# Reshaping a nanobody's interface with OsmE

The surface this nanobody covered on OsmE, an osmotically inducible lipoprotein from Stutzerimonas nitrititolerans, took in a short strand, the loops at either end of it and part of a nearby helix. It offered a mixture of nonpolar side chains, exposed backbone and acidic groups.

Target sequence: MLKHAFIAIGLVTAVSGCASNSQNPLDRVTYRGEPLVKDVKHGMSQERVLALGGEPSSVTPRTARPGLCQEYVLYHDGHETPYYVTFDSSGHVDGKGFLTCAQMEENQR

Starting nanobody sequence: EVQLVESGGGLVQPGGSLRLSCAASGVTLSIVAMGWFRQAPGKGREFVATHSSSGGTDRTNYADSVKGRFTISRDNAGNSVYLQMNSLRAEDTAVYYCLFLGRTTGGPILYYEYWGQGTQVTVSS

Structure prediction before any mutation:
């Protein structure tokens, strides 16, 4: 799993991320069963996301574009990782990933 | 209806200071973050500063271009946010907009962004 997932995506993001935050490529595998990971899709309403994952650990206004960013902490086998879900100005999902909202915002500057 | 009213803009010489204020009225939501954005003529809206109390820890964040010169703050009641702008430069000339992030206090949890009408800041000798 790691070897195949690592080859193209992990190396490219690590190299191009000298001034940016990289996601751990294994998190998509480790947390694949989490509702926020498997079921959140582009265009999904805020209500639906909250039904899937509950209340986020924090919420912040987006800085690179209008909207908001919800930050979660996902747990698996005693490990935890940050997970963000971003919403556009109309309240619909337009992004998700294994970073804090602050890290995600740094990448979009 | 929620209304945000900015004040404190104006004309100032380079090196001068201004203090912007933004007061919220009609808010029935819990205010969990506040911020300031600006828009110069012909440009997109640019992040300036945010203050968030979401997640139980107060956090501030500043655009690199304003760090050390601008300070965001809020009153203890949480209905007003301020931007102290020191050492102003010509490139700080813009319309400044405040923003509030609200969280519902009953029923399903939802988050809403509210924007003010803007206040003009002009830095010119």
């Amino acid at each position: 799993m790691l070897k195949h997932a690592f080859i193209a995506i992990g190396l490219v993001t690590a190299v191009s991320g000298c001034a940016s935050n990289s996601q751990n490529p294994l998190d998509r595998v480790t947390y694949r069963g989490e509702p926020l990971v498997k079921d959140v899709k582009h265009g999904m309403s805020q209500e639906r996301v909250l039904a899937l994952g509950g209340e986020p650990s924090s919420v912040t206004p987006r800085t690179a574009r209008p909207g908001l960013c919800q930050e979660y902490v996902l747990y698996h086998d005693g490990h935890e990782t940050p997970y963000y879900v971003t919403f556009d100005s109309s309240g619909h999902v337009d992004g998700k990933g294994f970073l804090t909202c602050a890290q995600m915002e740094e990448n979009q500057r | 209806e929620v209304q945000l009213v900015e004040s404190g803009g104006g004309l100032v010489q380079p090196g001068g200071s201004l203090r912007l204020s933004c007061a919220a009225s009609g808010v029935t939501l819990s205010i969990v973050a506040m911020g300031w954005f600006r828009q110069a003529p012909g440009k997109g809206r640019e992040f300036v500063a945010t203050h968030s109390s979401s997640g139980g820890t107060d956090r501030t964040n500043y655009a690199d271009s304003v760090k050390g010169r601008f300070t965001i703050s809020r009153d203890n009641a949480g209905n007003s946010v301020y931007l102290q702008m020191n050492s102003l430069r010509a490139e700080d000339t813009a319309v400044y907009y405040c923003l509030f992030l609200g969280r519902t206090t009953g029923g399903p949890i939802l988050y809403y962004e509210y924007w003010g009408q803007g206040t003009q800041v002009t830095v010119s000798s």

Residues are numbered sequentially along each chain, not by an antibody scheme. All structures and binding changes described here were computed, and none was measured at the bench.

At the start, the binder's CDR3 loop reached from Gln46 and Glu47 in the target's helix, past Glu55 and Pro56, to the strand carrying Val59, Thr60 and Pro61. CDR1 and CDR2 also met that strand, while framework phenylalanines rested on target Thr63. Each variant carried one or two swaps in the binder and was compared with the working design, the best found up to that point.

## 1. Ser52 to Thr and Tyr111 to Trp

Together these swaps gave a large predicted loss. In CDR2, Ser52 had only grazed target Val59 and Thr60. In CDR3, Tyr111 had lain against target Gln46, Pro56 and Val59, with its backbone hydrogen-bonded to Gln46. The variant could not be placed reliably on the target. Tryptophan's larger ring may have fitted poorly, although the threonine could have contributed too.

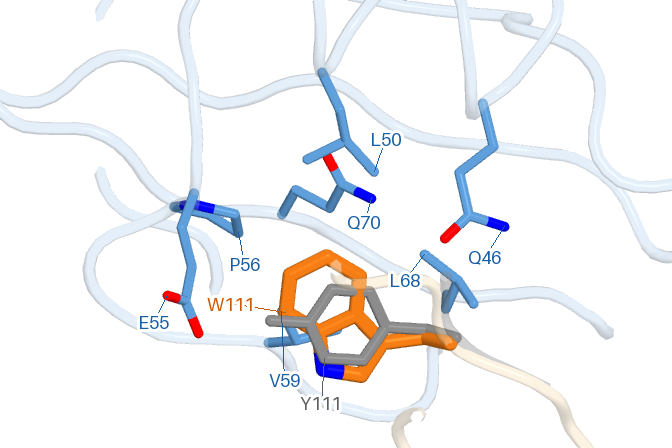
Tyr111 to Trp near target Gln46, Pro56 and Val59, overlaid on the earlier pose, with the old side chain gray, the new one orange and target residues blue. These views use one predicted model apiece and draw its polar contacts as dashes; only those that persist from model to model count as bonds in the text.

## 2. Gly55 to Glu and Tyr111 to His

This pair was predicted to be harmful. The binder's Gly55, in CDR2, had sat at the fringe of target Ser57 and Ser58, and glutamate added a negative charge near an already acidic surface. Histidine offered less nonpolar area than tyrosine for covering target Pro56 and Val59. Either could explain why no dependable binding arrangement emerged.

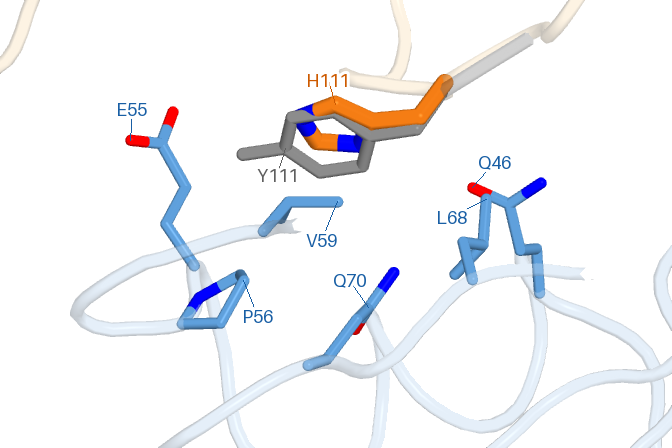
Tyr111 to His, with target Gln46, Pro56 and Val59.

## 3. Arg103 to Glu

Reversing this CDR3 charge produced a predicted loss. Arg103 had formed a salt bridge with target Glu55, and without it the model found no convincing placement. Because the swap came alone, the inference was fairly direct: an attraction between opposite charges had probably become a repulsion between two acids.

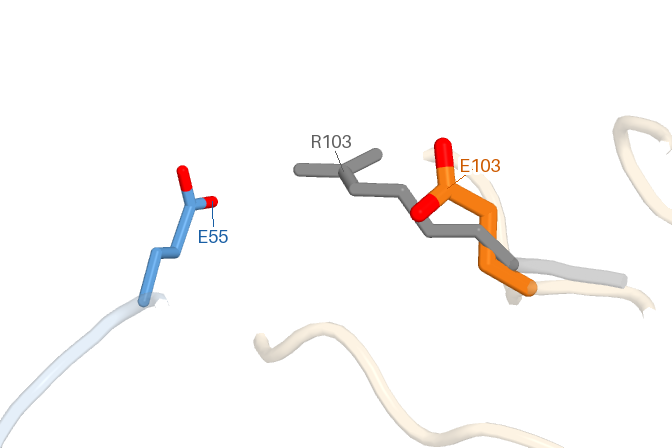
Arg103 to Glu beside target Glu55.

## 4. Leu99 to Gly and Leu101 to Asp

Replacing both CDR3 leucines was predicted to be very harmful. Leu99 had touched target Pro61, and Leu101 had stretched along Val59, Thr60 and Pro61. Glycine removed one nonpolar side chain, while aspartate put a charge where burial would probably be costly. The binder's position became uncertain, and the two effects could not be separated.

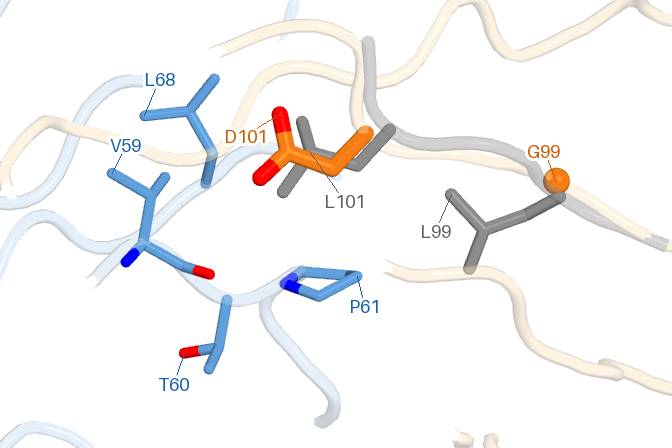
Leu99 to Gly and Leu101 to Asp near target Val59, Thr60 and Pro61, overlaid on the earlier pose.

## 5. Ala33 to Gly and Arg103 to Asp

A large predicted loss followed these swaps. Ala33, in CDR1, had rested its methyl group on target Pro61, and glycine had none to offer. Aspartate repeated the charge reversal opposite target Glu55. No trustworthy complex was obtained, which fitted the earlier result with an acid at binder position 103 but left glycine's share unknown.

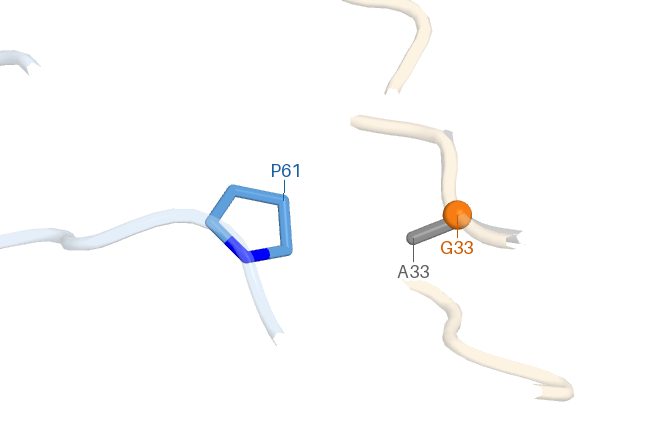
Ala33 to Gly by target Pro61, overlaid on the earlier pose.

## 6. Leu101 to Thr and Tyr111 to Asn

The predicted loss from this combination was also large. Both original side chains had leaned on target Val59, with the leucine extending to Pro61 and the tyrosine to Pro56. Their replacements were smaller and more polar, so they probably left this nonpolar stretch poorly covered. The model did not settle on a credible pose.

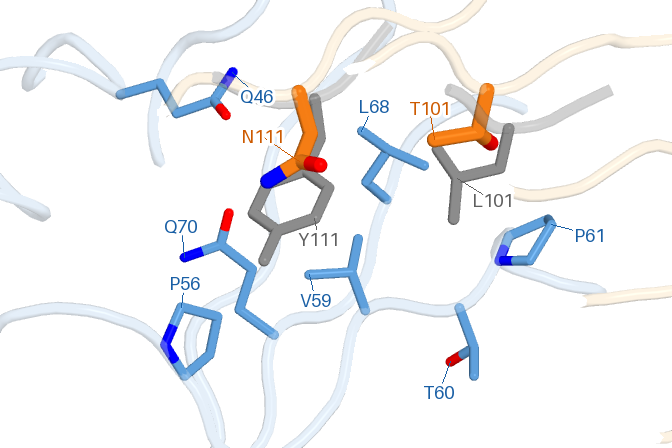
Leu101 to Thr and Tyr111 to Asn, with target Pro56, Val59 and Pro61.

## 7. Arg103 to Trp and Leu110 to Asn

These CDR3 swaps were predicted to be strongly harmful. Tryptophan could not reproduce the arginine's salt bridge to target Glu55. Asparagine was perhaps a poor substitute for Leu110, which had lain against Gln46 and Glu47 on the target's helix. With the docking uncertain, neither swap could be singled out.

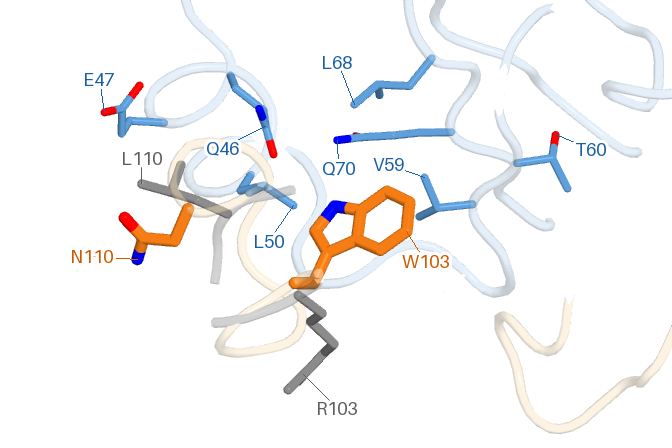
Arg103 to Trp and Leu110 to Asn, overlaid on the earlier pose, with target residues including Gln46, Glu47 and Leu50.

## 8. Ser52 to Asp

On its own, this swap brought a predicted loss. The serine had made only glancing contact with target Val59 and Thr60, yet the variant had no reliable pose. The old contacts explained little, though a charged group so near the strand may have been hard to keep hydrated.

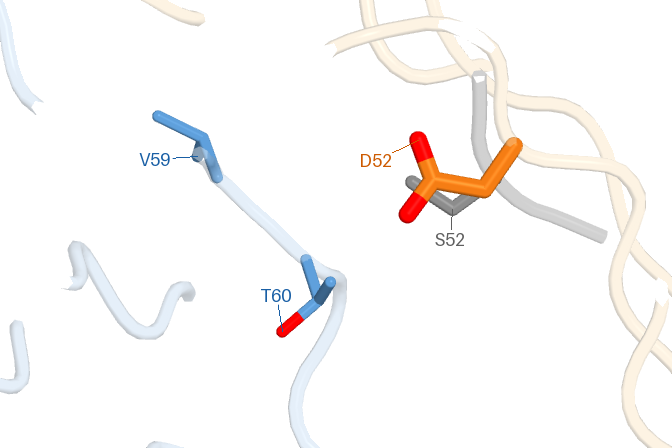
Ser52 to Asp next to target Val59 and Thr60.

## 9. Ala33 to Ser and Gly55 to Val

This variant was predicted to be harmless, with no real gain either. The binder shifted on the target, and neither new residue kept a steady contact. The alanine's touch on target Pro61 went, as did binder Ser54's packing on Ser58 and the hydrogen bonds from binder Ser54 and Glu113 to the backbones of target Val59 and Gly67. The contacts did not show why these losses cost so little. The starting sequence remained the working design.

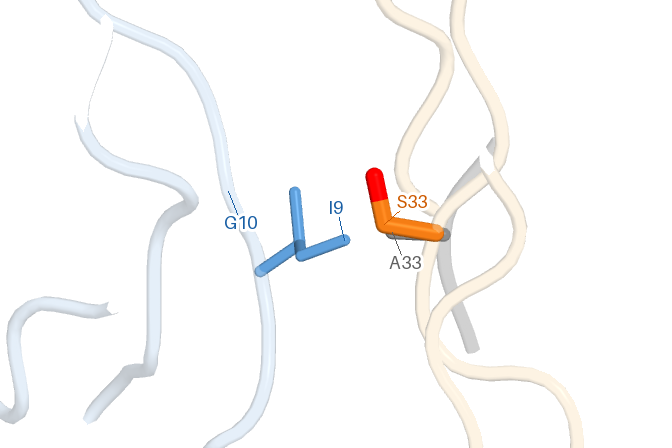
Ala33 to Ser, with the old binder overlaid on the new pose and target Ile9 and Gly10 drawn.

## 10. Leu101 to Ile and Tyr112 to His

The two swaps yielded a predicted gain. Isoleucine kept the leucine's contacts with target Val59, Thr60 and Pro61 and also reached Leu68. Binder position 112 had no steady target contact before or after. Better nonpolar packing at 101 was therefore a plausible cause, although histidine might have helped indirectly by shaping CDR3.

Elsewhere, binder Thr50 met target Pro61, Arg103 added packing against Glu55, and Tyr111 reached Leu50. Binder Ala33, Phe37 and Ser54 lost their packing on target Pro61, Thr63 and Ser58, respectively. This variant became the working design, carrying both swaps forward.

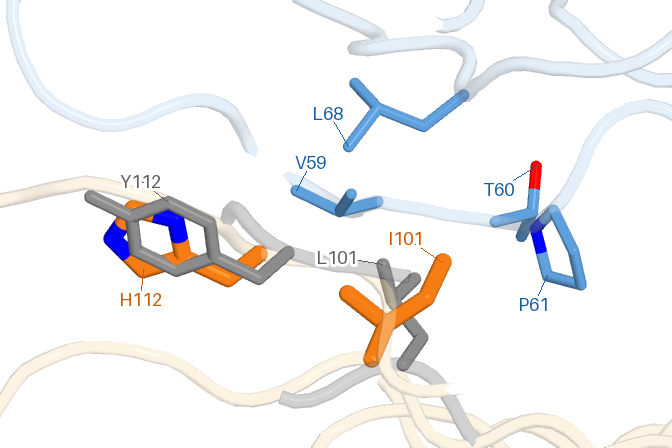
Leu101 to Ile and Tyr112 to His, with target Val59, Thr60, Pro61 and Leu68.

## 11. Leu110 to Arg

This swap was predicted to be harmful. Arginine kept the leucine's packing on target Glu47 and added a salt bridge to it, but gave up Gln46. Binder Ser54 also regained contact with target Ser58. Those changes did not readily explain the loss, and they showed that a new salt bridge was no guarantee of improvement. The working design kept Leu110.

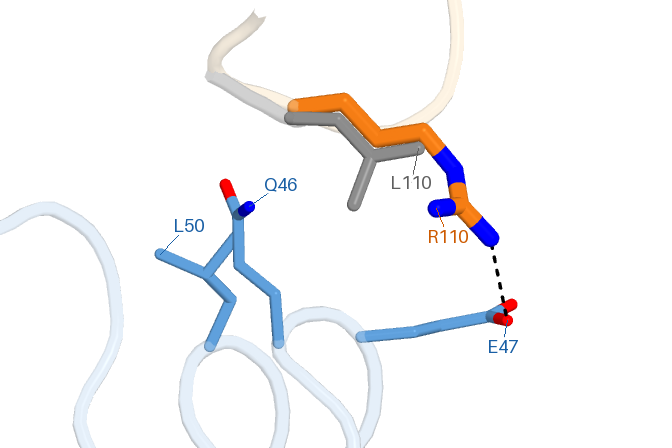
Leu110 to Arg against target Gln46, Glu47 and Leu50.

## 12. Arg103 to Gln and Tyr111 to Trp

The result was a large predicted loss. In the working design, both original residues had engaged target Glu55, the arginine by a salt bridge and the tyrosine by a hydrogen bond. Glutamine lacked the charge, and tryptophan lacked the hydroxyl and brought extra bulk toward target Leu50, Pro56 and Val59. Either might have led to the poorly defined complex.

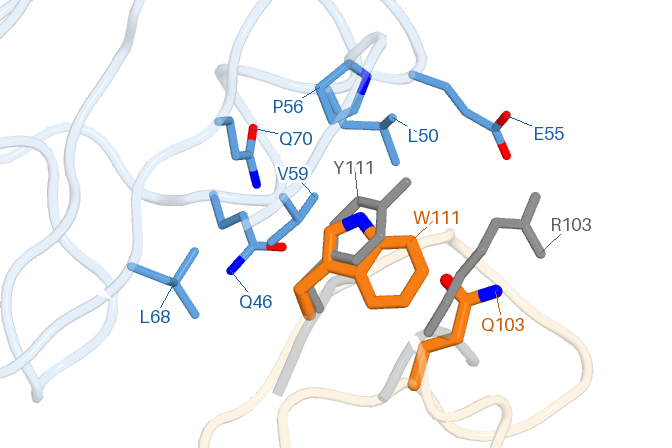
Arg103 to Gln and Tyr111 to Trp, with target Leu50, Glu55, Pro56 and Val59.

## 13. Leu99 to Trp and Tyr111 to Arg

Combining these swaps was predicted to be very harmful. Tryptophan may have crowded target Pro61, where the leucine had rested. Arginine brought a charged, flexible chain to the largely nonpolar site that had held the tyrosine ring, and nearby target Glu55 apparently offered too little compensation. No firm pose was available to test either idea.

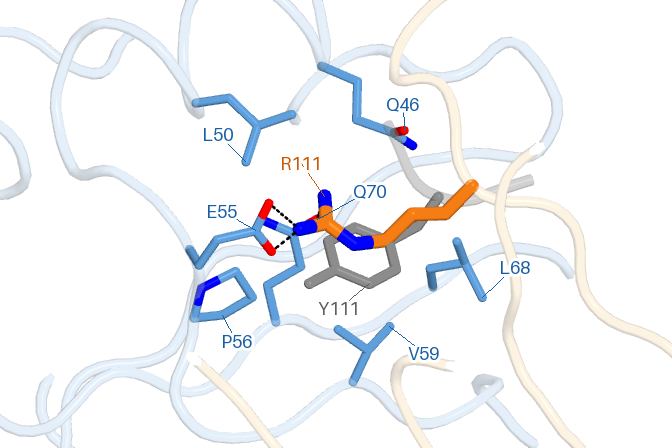
Tyr111 to Arg among target Leu50, Glu55, Pro56 and Val59.

## 14. Ala33 to Gln

This single swap caused a large predicted loss. In the working design the alanine only brushed target Val59 and Pro61, but with glutamine the binder could not be positioned with any certainty. Since serine had been tolerated in another variant, albeit with a shifted pose, a shortage of room seemed likelier than a need for the alanine's contact.

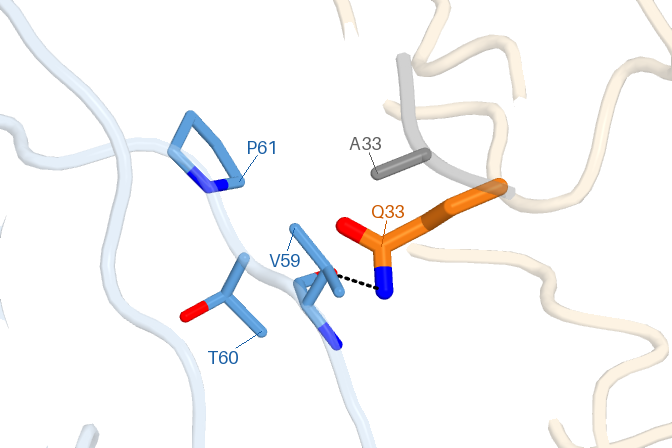
Ala33 to Gln facing target Val59, Thr60 and Pro61.

## 15. Ile101 to Tyr and Arg103 to Lys

This pair was predicted to be helpful. Tyrosine gave up the isoleucine's contacts with target Val59 and Thr60, kept Pro61 and Leu68, and both touched Gly67 and hydrogen-bonded to its backbone. Lysine preserved the salt bridge to target Glu55, though not the arginine's packing there.

Binder Ala33 returned to target Pro61, and framework Phe37 met Arg65 and Pro66. Meanwhile binder Leu99 left target Pro61, and Tyr111 lost its hydrogen bond to Glu55. The ring's longer reach may have driven the gain, but neither swap was tried alone. Both entered the working design.

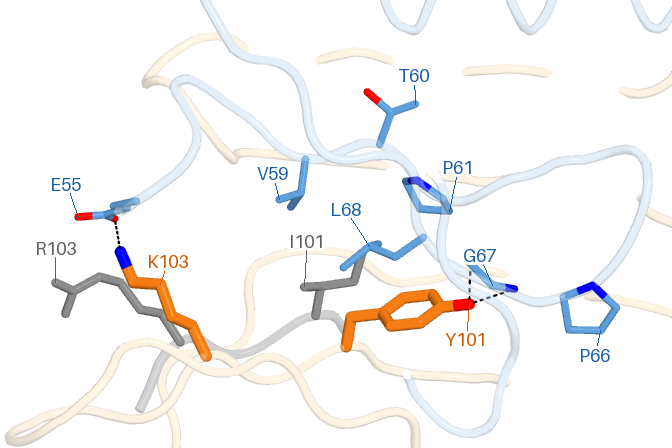
Ile101 to Tyr and Arg103 to Lys, with target Glu55, Pro61, Gly67 and Leu68.

## 16. Leu110 to Arg

On the updated working design, this swap gave a predicted gain. As in variant 11, arginine lost target Gln46 while packing against Glu47 and forming a salt bridge with it. This time binder Ile109 also picked up target Leu50. The arginine's own contacts could not explain the reversal, but Tyr101 and Lys103 may have seated CDR3 in a way that suited it better. The swap was kept.

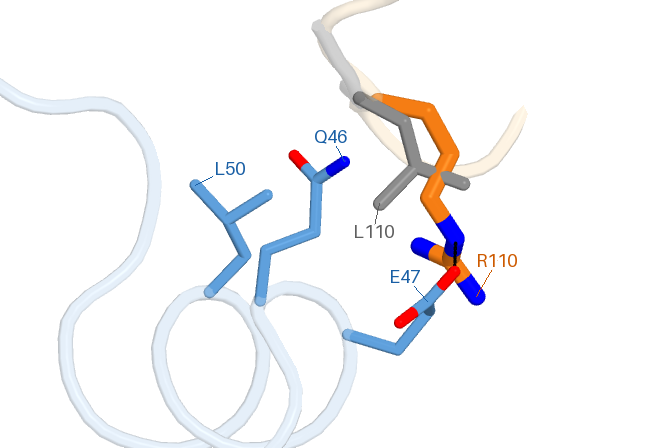
Leu110 to Arg beside target Gln46, Glu47 and Leu50.

## The resulting design

Variant 16 was the best overall, with a confidently modelled interface and a large predicted gain over the start. It differed only in CDR3, by Leu101 to Tyr, Arg103 to Lys, Leu110 to Arg and Tyr112 to His.

Final nanobody sequence: EVQLVESGGGLVQPGGSLRLSCAASGVTLSIVAMGWFRQAPGKGREFVATHSSSGGTDRTNYADSVKGRFTISRDNAGNSVYLQMNSLRAEDTAVYYCLFYGKTTGGPIRYHEYWGQGTQVTVSS

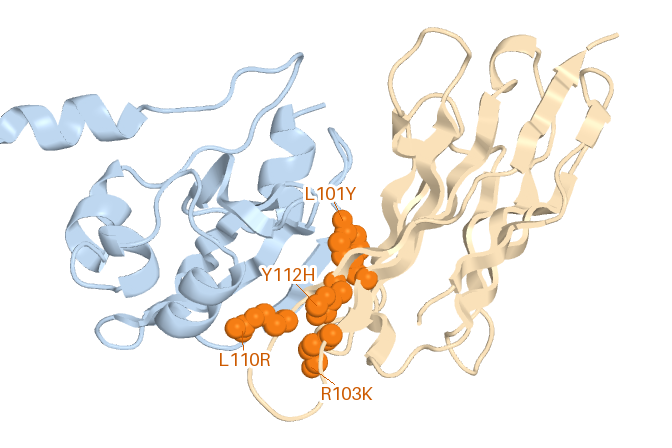
The final complex, with the target pale blue, the binder pale orange and the side chains that differ from the start as orange spheres.

## What OsmE asked of a binder

The predictions favored nonpolar cover for target Pro56, Val59, Pro61 and Leu68, supplied largely by binder positions 101 and 111. Position 101 took leucine, isoleucine or tyrosine, whose hydroxyl could also reach the backbone of target Gly67. Position 111 did best as tyrosine, although every replacement was tried alongside another swap.

They also favored positive charges opposite the target's acids: arginine or lysine at binder position 103 for Glu55, and arginine at 110 for Glu47, the latter only once Tyr101 and Lys103 were present. Along the strand, the final model paired binder Ser52, Ser54 and Arg59 with the backbone of target Val59 through hydrogen bonds, and kept a small residue at binder position 33.

The clearest things to avoid, by these predictions, were an acid at binder position 52 or 103 and a long side chain such as glutamine at 33. Paired swaps also argued, less directly, against small polar or charged residues at 101 and 111, and against removing the positive charge at 103.